# Side-chain replacements in an antibody Fv against NudJ

The target is the bacterial phosphatase NudJ.

Target sequence: MTGWRPTVAAIIERNGRFLVVEETDGVHPERVFNQPAGHVDPGETMLEAVVRETMEETGLPFTPRAFLGVYHLKAKNGRDYLRSAFIGTVPEGREPAPRDPVILACHWLTREEINARPRSSVVVACIDDYLAGTRYPLSVVEHVFSDR

Starting heavy and light chains, each numbered sequentially: VH: DVQLQESGPSLVKPSQTLSLTCSVTGDSFSSNVWSWIRKFPGNRLEYMGYVSYNGYTEYNPSLKSRISITRDTSKNQYYLDLNSVTTEDTATYYCANLDEGYWGQGTLVTVSA VL: DIVLTQSPATLSVTPGNSVSLSCRASQSVKAYLHWYQQKSHESPRLLIKYGSERVSGIPSRFRGRGRGTRFRLSINSVETEDFGMYFCQQDRTDIATFGGGTKLEIK

Computed backbone of the complex, before any changes:
């Protein structure tokens, strides 16, 4: 299973709007929308990764509340991404501001606004599953550290 | 085990097309990204571009007008064509899968009149 | 374009001593930074993935750390087989880039 990229994403909704980041792929100039998201680093749990990525990309402390699901994204270039999506909240009264200069902006957008320029189809798929009421307790995500 | 091996001419004249082949053994192209990288005199490495298993390509913008990377899945080979070469294209050329850390042995191509 | 700047360009060390190599990115690459060793007349050899993950078969004296724009490769108790070139490489962007390299040589 070489070549897989384990990632996490944060689904953050407030009054019908979702916290998203605006980014590029570094090759093409098109600016697209994504959830706060990134790689699970060596030695990190998925929960640690999603909190860290949200802080880096939006400047906001993320509190995971539920698990949304696992999404297998086969990217256009053929790479496999395993995206674990978490539902949660950020503090009210704080404006998002990226701490990572690759992130061009943060927005609170409706599903329709996001769907105009999503990074990939998984971005909207996560929102649609959330809106359909999909939620699992965080306890379904278990980090087991084996000695063998 | 996966092995990559470059083949092609070691000497190319200016203005011609540099054409190289990478032969891949011990793996298939499925779910993989296959790249060309070159190392100039002075040890500078440059990522040239890739072809994926489904034929999708992306190229370094500095080479975009001159480069083509293609593949033949029936032969487990992929190819580099670099048009209109100059002496500045003299380098050791590697085929590689960077995701897995697989590299060919490299082939020195000299561009000289 | 993400530029990777490696320092020092050359590092002279007596075997048995420890060294630290630096790689700085012009913008964040998150954890998408990898380290290679290249000895004379050999292909690059992947040492560290994702800033800190040692590849299977790489000796424990090699350690990577960092995230974002600042990364380091440490070699504890350098051995004679460790001399050569070291490159950092990022793939946060679809087109990867490499650092200019650090030459590790015997003092």
């Amino acid at each position: 299973m070489t070549g897989w990229r384990p990632t996490v994403a944060a689904i953050i909704e407030r009054n019908g709007r979702f916290l998203v980041v605006e980014e590029t792929d570094g090759v093409h100039p098109e600016r697209v929308f994504n959830q706060p998201a990134g790689h699970v680093d060596p030695g990190e749990t998925m929960l640690e990764a999603v909190v860290r990525e949200t802080m880096e990309e939006t400047g906001l402390p993320f509190t995971p509340r539920a698990f949304l699901g696992v999404y297998h994204l086969k990217a256009k270039n053929g790479r496999d991404y395993l995206r674990s999506a978490f539902i949660g909240t950020v503090p009210e009264g704080r404006e998002p501001a990226p701490r990572d200069p690759v992130i061009l902006a943060c927005h609170w957008l409706t599903r329709e606004e996001i769907n105009a320029r999503p990074r990939s189809s998984v971005v909207v798929a996560c929102i649609d599953d959330y809106l359909a009421g999909t939620r699992y307790p965080l306890s379904v995500v278990e980090h087991v550290f084996s000695d063998r | 085990d996966v092995q990559l091996q470059e083949s092609g001419p070691s000497l190319v004249k200016p203005s011609q097309t540099l054409s190289l082949t990478c032969s891949v053994t011990g793996d298939s192209f499925s779910s993989n990204v296959w790249s060309w990288i070159r190392k100039f005199p002075g040890n500078r490495l440059e990522y040239m571009g890739y072809v994926s298993y489904n034929g999708y390509t992306e190229y370094n913008p500095s080479l975009k007008s001159r480069i083509s990377i293609t593949r033949d899945t029936s032969k487990n080979q992929y190819y580099l064509d670099l048009n209109s070469v100059t002496t500045e294209d003299t380098a050791t050329y590697y085929c590689a899968n960077l995701d897995e850390g697989y590299w060919g042995q490299g082939t020195l191509v000299t561009v000289s009149a | 374009d993400i530029v990777l700047t490696q320092s020092p360009a050359t590092l002279s060390v007596t075997p048995g001593n420890s060294v630290s190599l630096s790689c700085r990115a012009s913008q964040s690459v998150k954890a998408y930074l990898h380290w290679y060793q290249q000895k004379s007349h050999e292909s690059p050899r992947l040492l560290i993935k994702y800033g800190s993950e040692r590849v299977s078969g790489i000796p424990s004296r090699f350690r990577g750390r960092g995230r974002g724009t600042r990364f380091r490769l440490s070699i504890n108790s350098v051995e004679t087989e460790d001399f050569g070139m070291y490159f950092c490489q990022q793939d946060r962007t679809d087109i990867a880039t490499f650092g200019g390299g650090t030459k590790l040589e015997i003092k």

All structures and binding effects described here are computational estimates that would need experimental testing.

## 1. Heavy Tyr53 and light Ala96

Replacing heavy Tyr53 with Pro and light Ala96 with Ser gives a variant predicted to bind worse than the starting design. In CDR-H2, Tyr53 rests against target Gly78, whereas Ala96 in CDR-L3 has no consistent contact. The variant cannot be placed reliably. Proline may distort its loop, but the replacements cannot be judged separately.

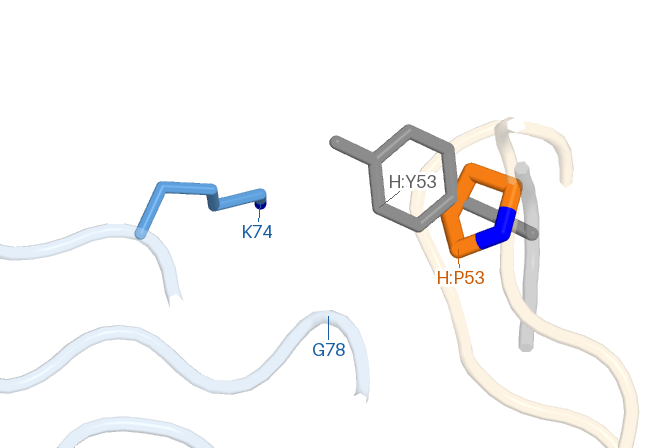
Heavy Tyr53 to Pro near target Lys74 and Gly78, with the old side chain gray, the new one orange and target residues blue. In every panel, a dashed line is a polar contact in that particular model; a bond that most other predictions lack is treated as absent in the text.

## 2. Light Lys30

With light Lys30 changed to Leu, predicted binding is far worse. This CDR-L1 lysine forms salt bridges with Glu53 and Glu57 on a target helix and hydrogen-bonds to the backbone of target Ala37. No dependable pose emerges, plausibly because leucine leaves that acidic patch without a positive partner.

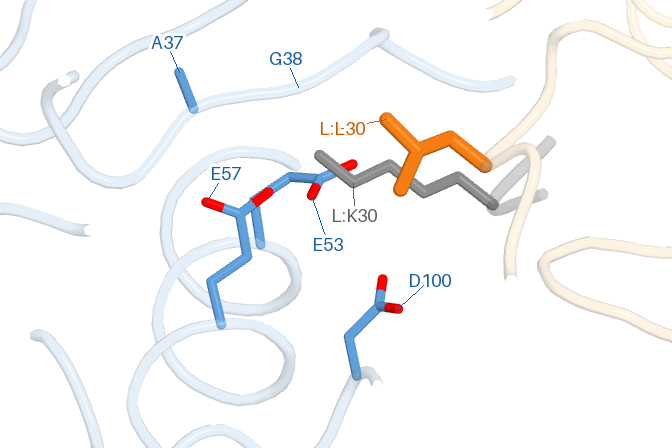
Light Lys30 to Leu near target Ala37, Glu53 and Glu57.

## 3. Heavy Tyr53 and Asp99

Heavy Tyr53 to Gln, together with heavy Asp99 to Gln, is predicted to bind far worse. Asp99 in CDR-H3 pairs with target Arg5 and Arg79, which neutral glutamine cannot do ionically. The ring over target Gly78 is also removed. Either loss could matter, and the resulting pose is uncertain.

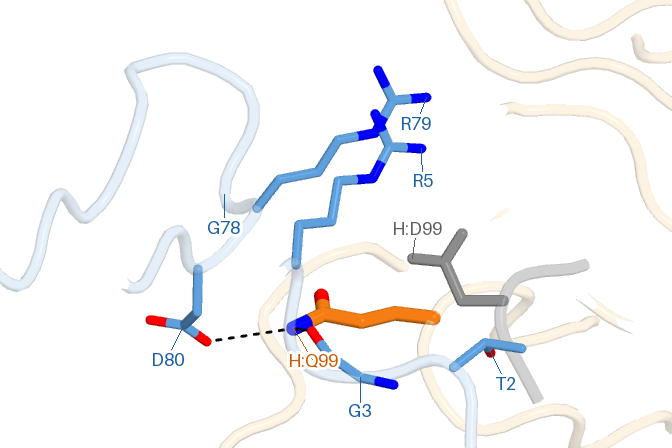
Heavy Asp99 to Gln near target Arg5 and Arg79.

## 4. Heavy Tyr56 and light Ile95

This step changes heavy Tyr56 to Asp and light Ile95 to Pro, and the variant is expected to bind far worse. Tyr56 in CDR-H2 lies along target Lys76, and Ile95 in CDR-L3 meets target Val27. The model finds no convincing arrangement, perhaps because both replacements remove nonpolar surface.

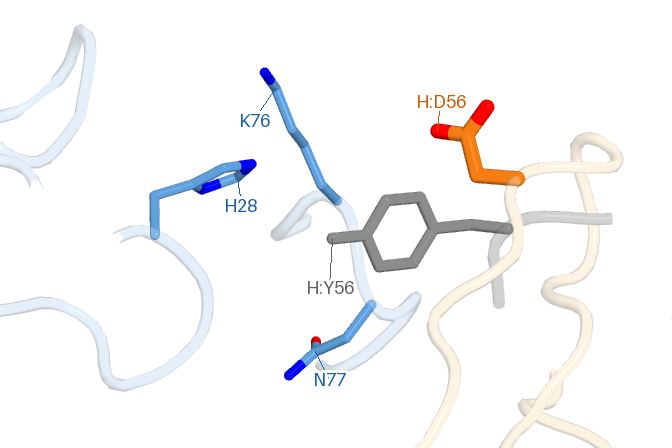
Heavy Tyr56 to Asp near target His28, Lys76 and Asn77.

## 5. Light Arg92 and Asp94

Light Arg92 to Lys and light Asp94 to Trp yield far worse predicted binding. In CDR-L3, Arg92 pairs with target Asp100 and lies against Val102, while Asp94 hydrogen-bonds to target Asn77. Lysine keeps the charge with less reach, and tryptophan may crowd a polar site, but the pose is too uncertain to tell.

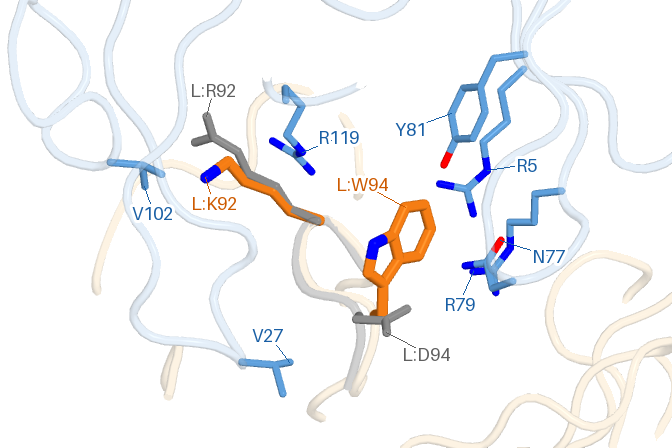
Light Arg92 to Lys and Asp94 to Trp, overlaid on the earlier design's pose near target Val27, Asn77 and Val102.

## 6. Heavy Ser31 and Tyr56

A variant carrying heavy Ser31 to Trp and heavy Tyr56 to Ser is predicted to bind far worse. The replacements remove the CDR-H1 hydroxyl that bonds to target Lys74 and the ring beside target Lys76, and no reliable complex results. Tyr56 is missing both here and in step 4, which suggests, without proving, that its ring matters.

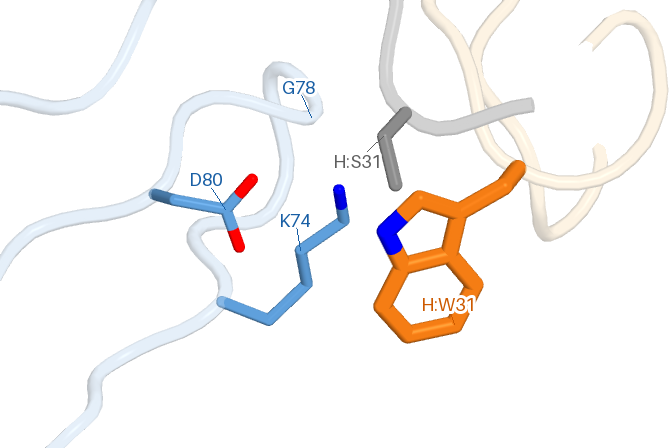
Heavy Ser31 to Trp near target Lys74, Gly78 and Asp80.

## 7. Heavy Asn54 and light Asp91

Changing heavy Asn54 to Lys and light Asp91 to Thr makes predicted binding far worse. Asn54 in CDR-H2 only grazes target Lys76, while Asp91 in CDR-L3 forms a salt bridge with target Arg5. The new pose is unresolved, but both replacements make the binder more positive opposite basic residues, a likely electrostatic cost.

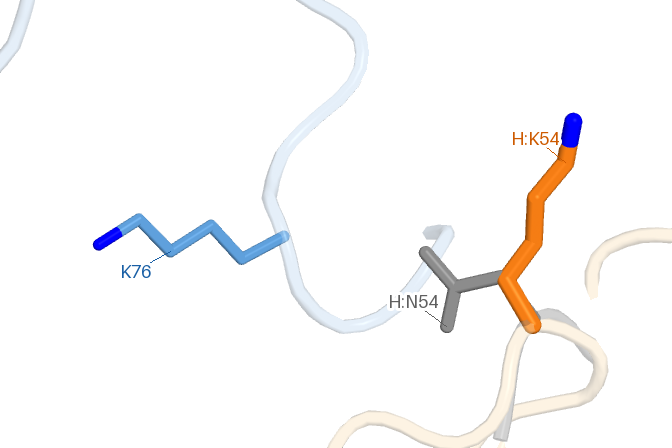
Heavy Asn54 to Lys near target Lys76.

## 8. Heavy Ser52

Heavy Ser52 to Tyr, on its own, is predicted to bind far worse. This CDR-H2 serine sits close against target Asn77. The variant has no trustworthy placement, probably because there is little room for a ring. The starting sequence remains the working design.

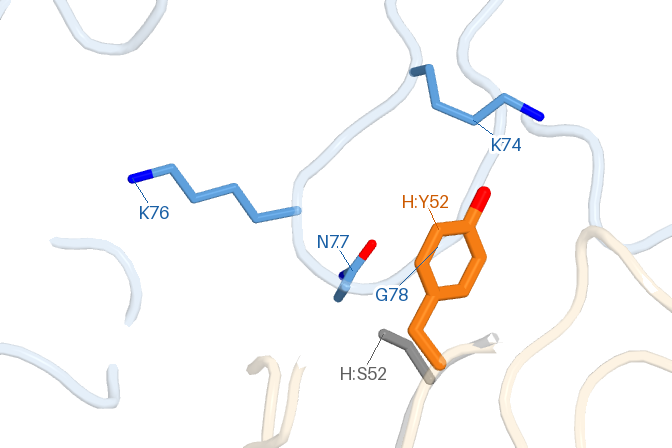
Heavy Ser52 to Tyr near target Lys76, Asn77 and Gly78.

## 9. Light Thr93

With light Thr93 replaced by Phe, the Fv is predicted to bind better and becomes the working design. Threonine in CDR-L3 touches only target Gly26, whereas phenylalanine also reaches Asp25 and Val102. The gain likely comes from a broad nonpolar ring spanning neighboring target loops. Heavy Ser31 also acquires a hydrogen bond to target Asp80.

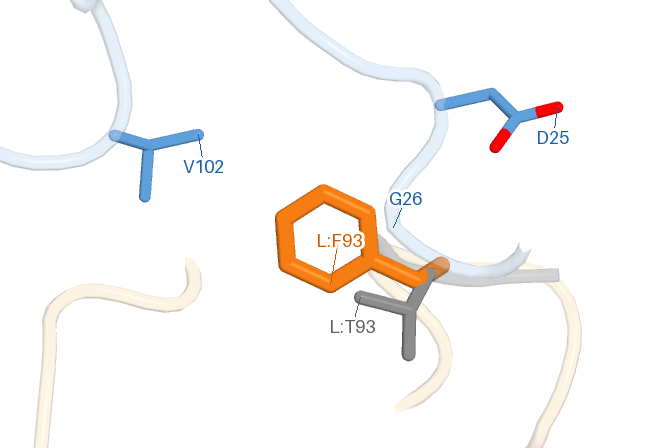
Light Thr93 to Phe near target Asp25, Gly26 and Val102.

## 10. Heavy Val33 and light Tyr32

Heavy Val33 to Ser and light Tyr32 to Glu give better predicted binding, and both enter the working design. In CDR-H1, valine's contact with target Arg79 gives way to a serine hydrogen bond with the target Asn77 backbone. In CDR-L1, glutamate keeps tyrosine's packing against target His39, hydrogen-bonds to it and pairs with target Arg5.

Light Asp91 also engages target Arg79, while heavy Ser31 releases target Asp80 and light Phe93 releases target Asp25. The added polar bonds may outweigh these losses, though neither replacement is tested alone.

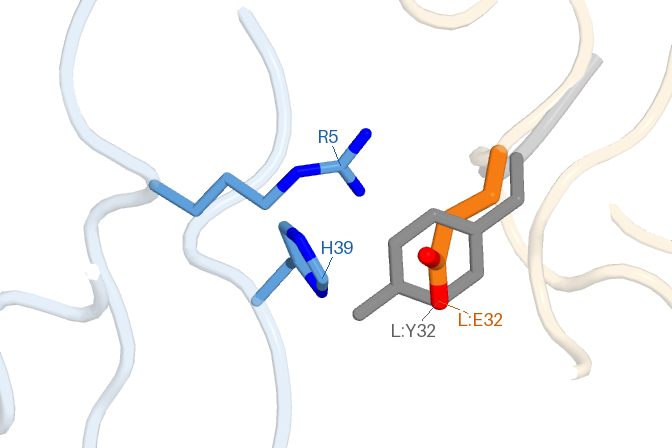
Light Tyr32 to Glu near target Arg5 and His39.

## 11. Heavy Ser31 and light Ala96

The combination of heavy Ser31 to Lys and light Ala96 to Pro is predicted to bind better and is carried forward. Lysine, like the serine at this stage, only brushes target Lys74, and proline adds a marginal contact with target Arg79. The backbones of heavy Asp99 and light Phe93 gain hydrogen bonds to target Gly3 and Arg79, respectively, but Arg79 loses its salt bridges to heavy Asp99 and light Asp91. These contacts do not clearly explain the result.

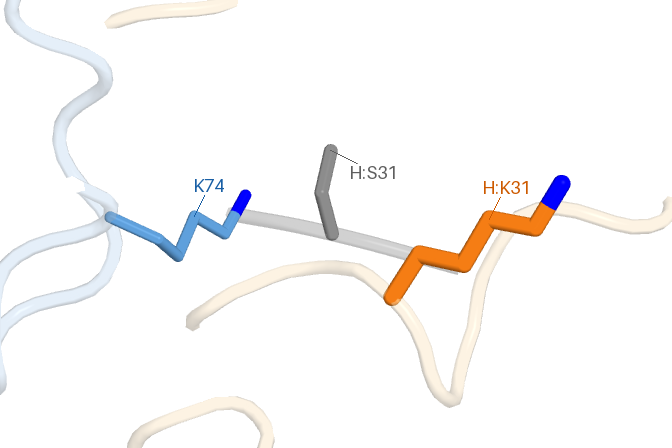
Heavy Ser31 to Lys near target Lys74.

## 12. Light Lys30 and Tyr50

Light Lys30 to His with light Tyr50 to Phe is expected to bind far worse than the working design. Histidine hydrogen-bonds to target Glu56 and Asp100, giving up lysine's salt bridges with target Glu53 and Glu57. In CDR-L2, the ring shifts from target His39 and Pro42 to Thr2 and Arg5. Heavy Asp99 regains its pairing with target Arg79, apparently without compensating. Since histidine is mostly neutral, lost charge is a likely cause, as in step 2, although Phe50 may contribute.

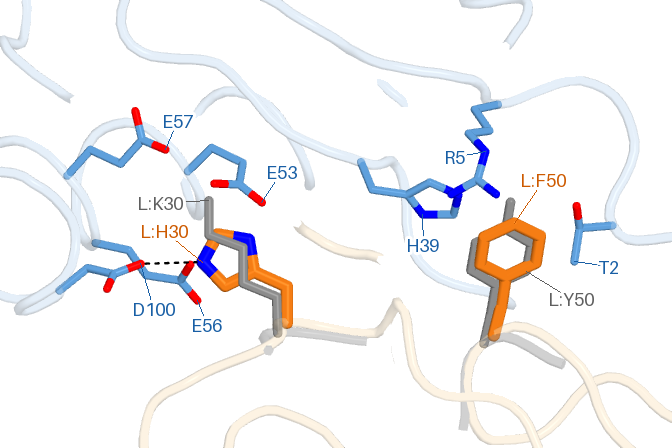
Light Lys30 to His and Tyr50 to Phe near target Arg5, His39, Glu53, Glu56 and Glu57.

## 13. Heavy Ser52

For heavy Ser52 to Asn, predicted binding is worse, and the working design stands. Both side chains hydrogen-bond to the target Lys76 backbone. Heavy Tyr50 gains contact with that lysine, but heavy Tyr53 leaves target Gly78 and heavy Asp99 loses its backbone bond to target Gly3. Together with step 8, this suggests that extra bulk here displaces neighboring contacts.

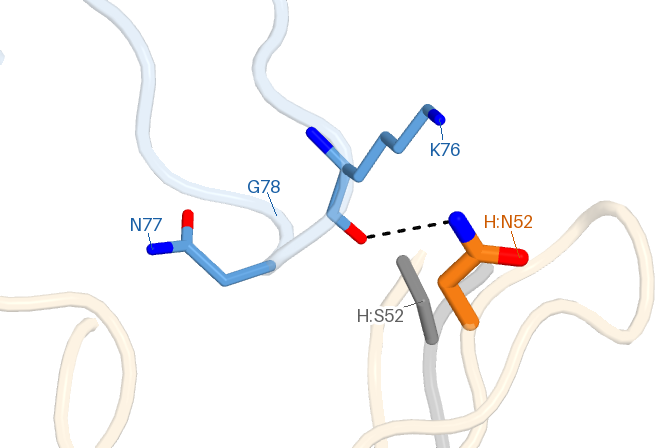
Heavy Ser52 to Asn near target Lys76, Asn77 and Gly78.

## 14. Light Ser28 and Glu32

Replacing light Ser28 with Tyr and light Glu32 with Leu produces a new working design, predicted to bind better. In CDR-L1, serine scarcely reaches target Asp100 and Val102, whereas tyrosine lies against target Glu56, Asp100 and Pro101 and hydrogen-bonds to Glu56. Leucine still rests on target His39 but gives up glutamate's polar bonds, suggesting these are dispensable here.

Heavy Lys31 and Ser52 gain hydrogen bonds to target Lys74 and Gly78, while the backbone bonds from step 11 disappear. Tyrosine's broader contact may help, but its effect is not isolated.

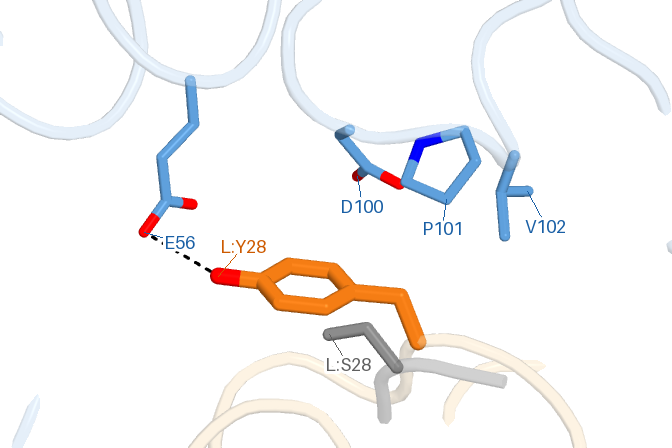
Light Ser28 to Tyr near target Glu56, Asp100, Pro101 and Val102.

## The final design

The best design comes from step 14 and carries heavy Lys31 and Ser33 with light Tyr28, Leu32, Phe93 and Pro96. It has a confidently modelled interface and is predicted to bind far better than the start.

Final sequence: VH: DVQLQESGPSLVKPSQTLSLTCSVTGDSFSKNSWSWIRKFPGNRLEYMGYVSYNGYTEYNPSLKSRISITRDTSKNQYYLDLNSVTTEDTATYYCANLDEGYWGQGTLVTVSA VL: DIVLTQSPATLSVTPGNSVSLSCRASQYVKALLHWYQQKSHESPRLLIKYGSERVSGIPSRFRGRGRGTRFRLSINSVETEDFGMYFCQQDRFDIPTFGGGTKLEIK

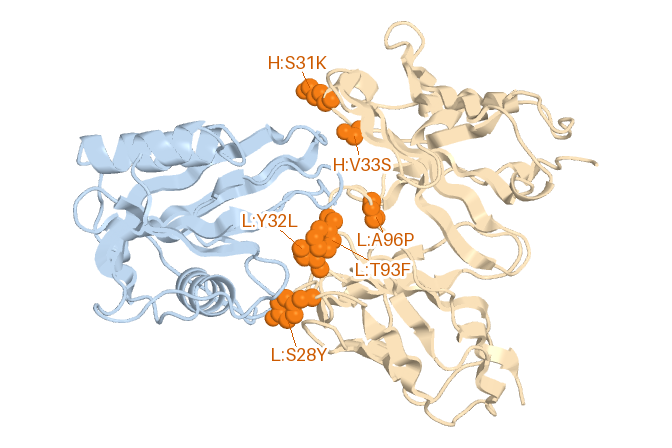
The final complex, with the target pale blue, the binder pale orange and side chains that differ from the start as orange spheres.

## What the predictions favor against NudJ

The predictions favor complementary charges. Light Lys30 and framework Arg67 face the target's acidic helix around Glu53, and light Arg92 pairs with target Asp100. Heavy Asp99 and light Asp91 meet target Arg5 and Arg79.

Along the target stretch from Lys74 to Gly78, the favored arrangement is small hydrogen-bonding side chains at heavy 33 and 52, flanked by tyrosines at heavy 50, 53 and 56. Aromatic rings suit light 93, between target Gly26 and Val102, and apparently light 28, beside target Pro101. Light 32 accepts varied side chains that keep contact with target His39.

The clearest changes to avoid are removing the charge at light 30 and enlarging heavy 52. Paired replacements also caution, less directly, against neutralizing heavy Asp99 or light Asp91, removing the rings at heavy 53 and 56, or altering light Arg92, Asp94 and Ile95.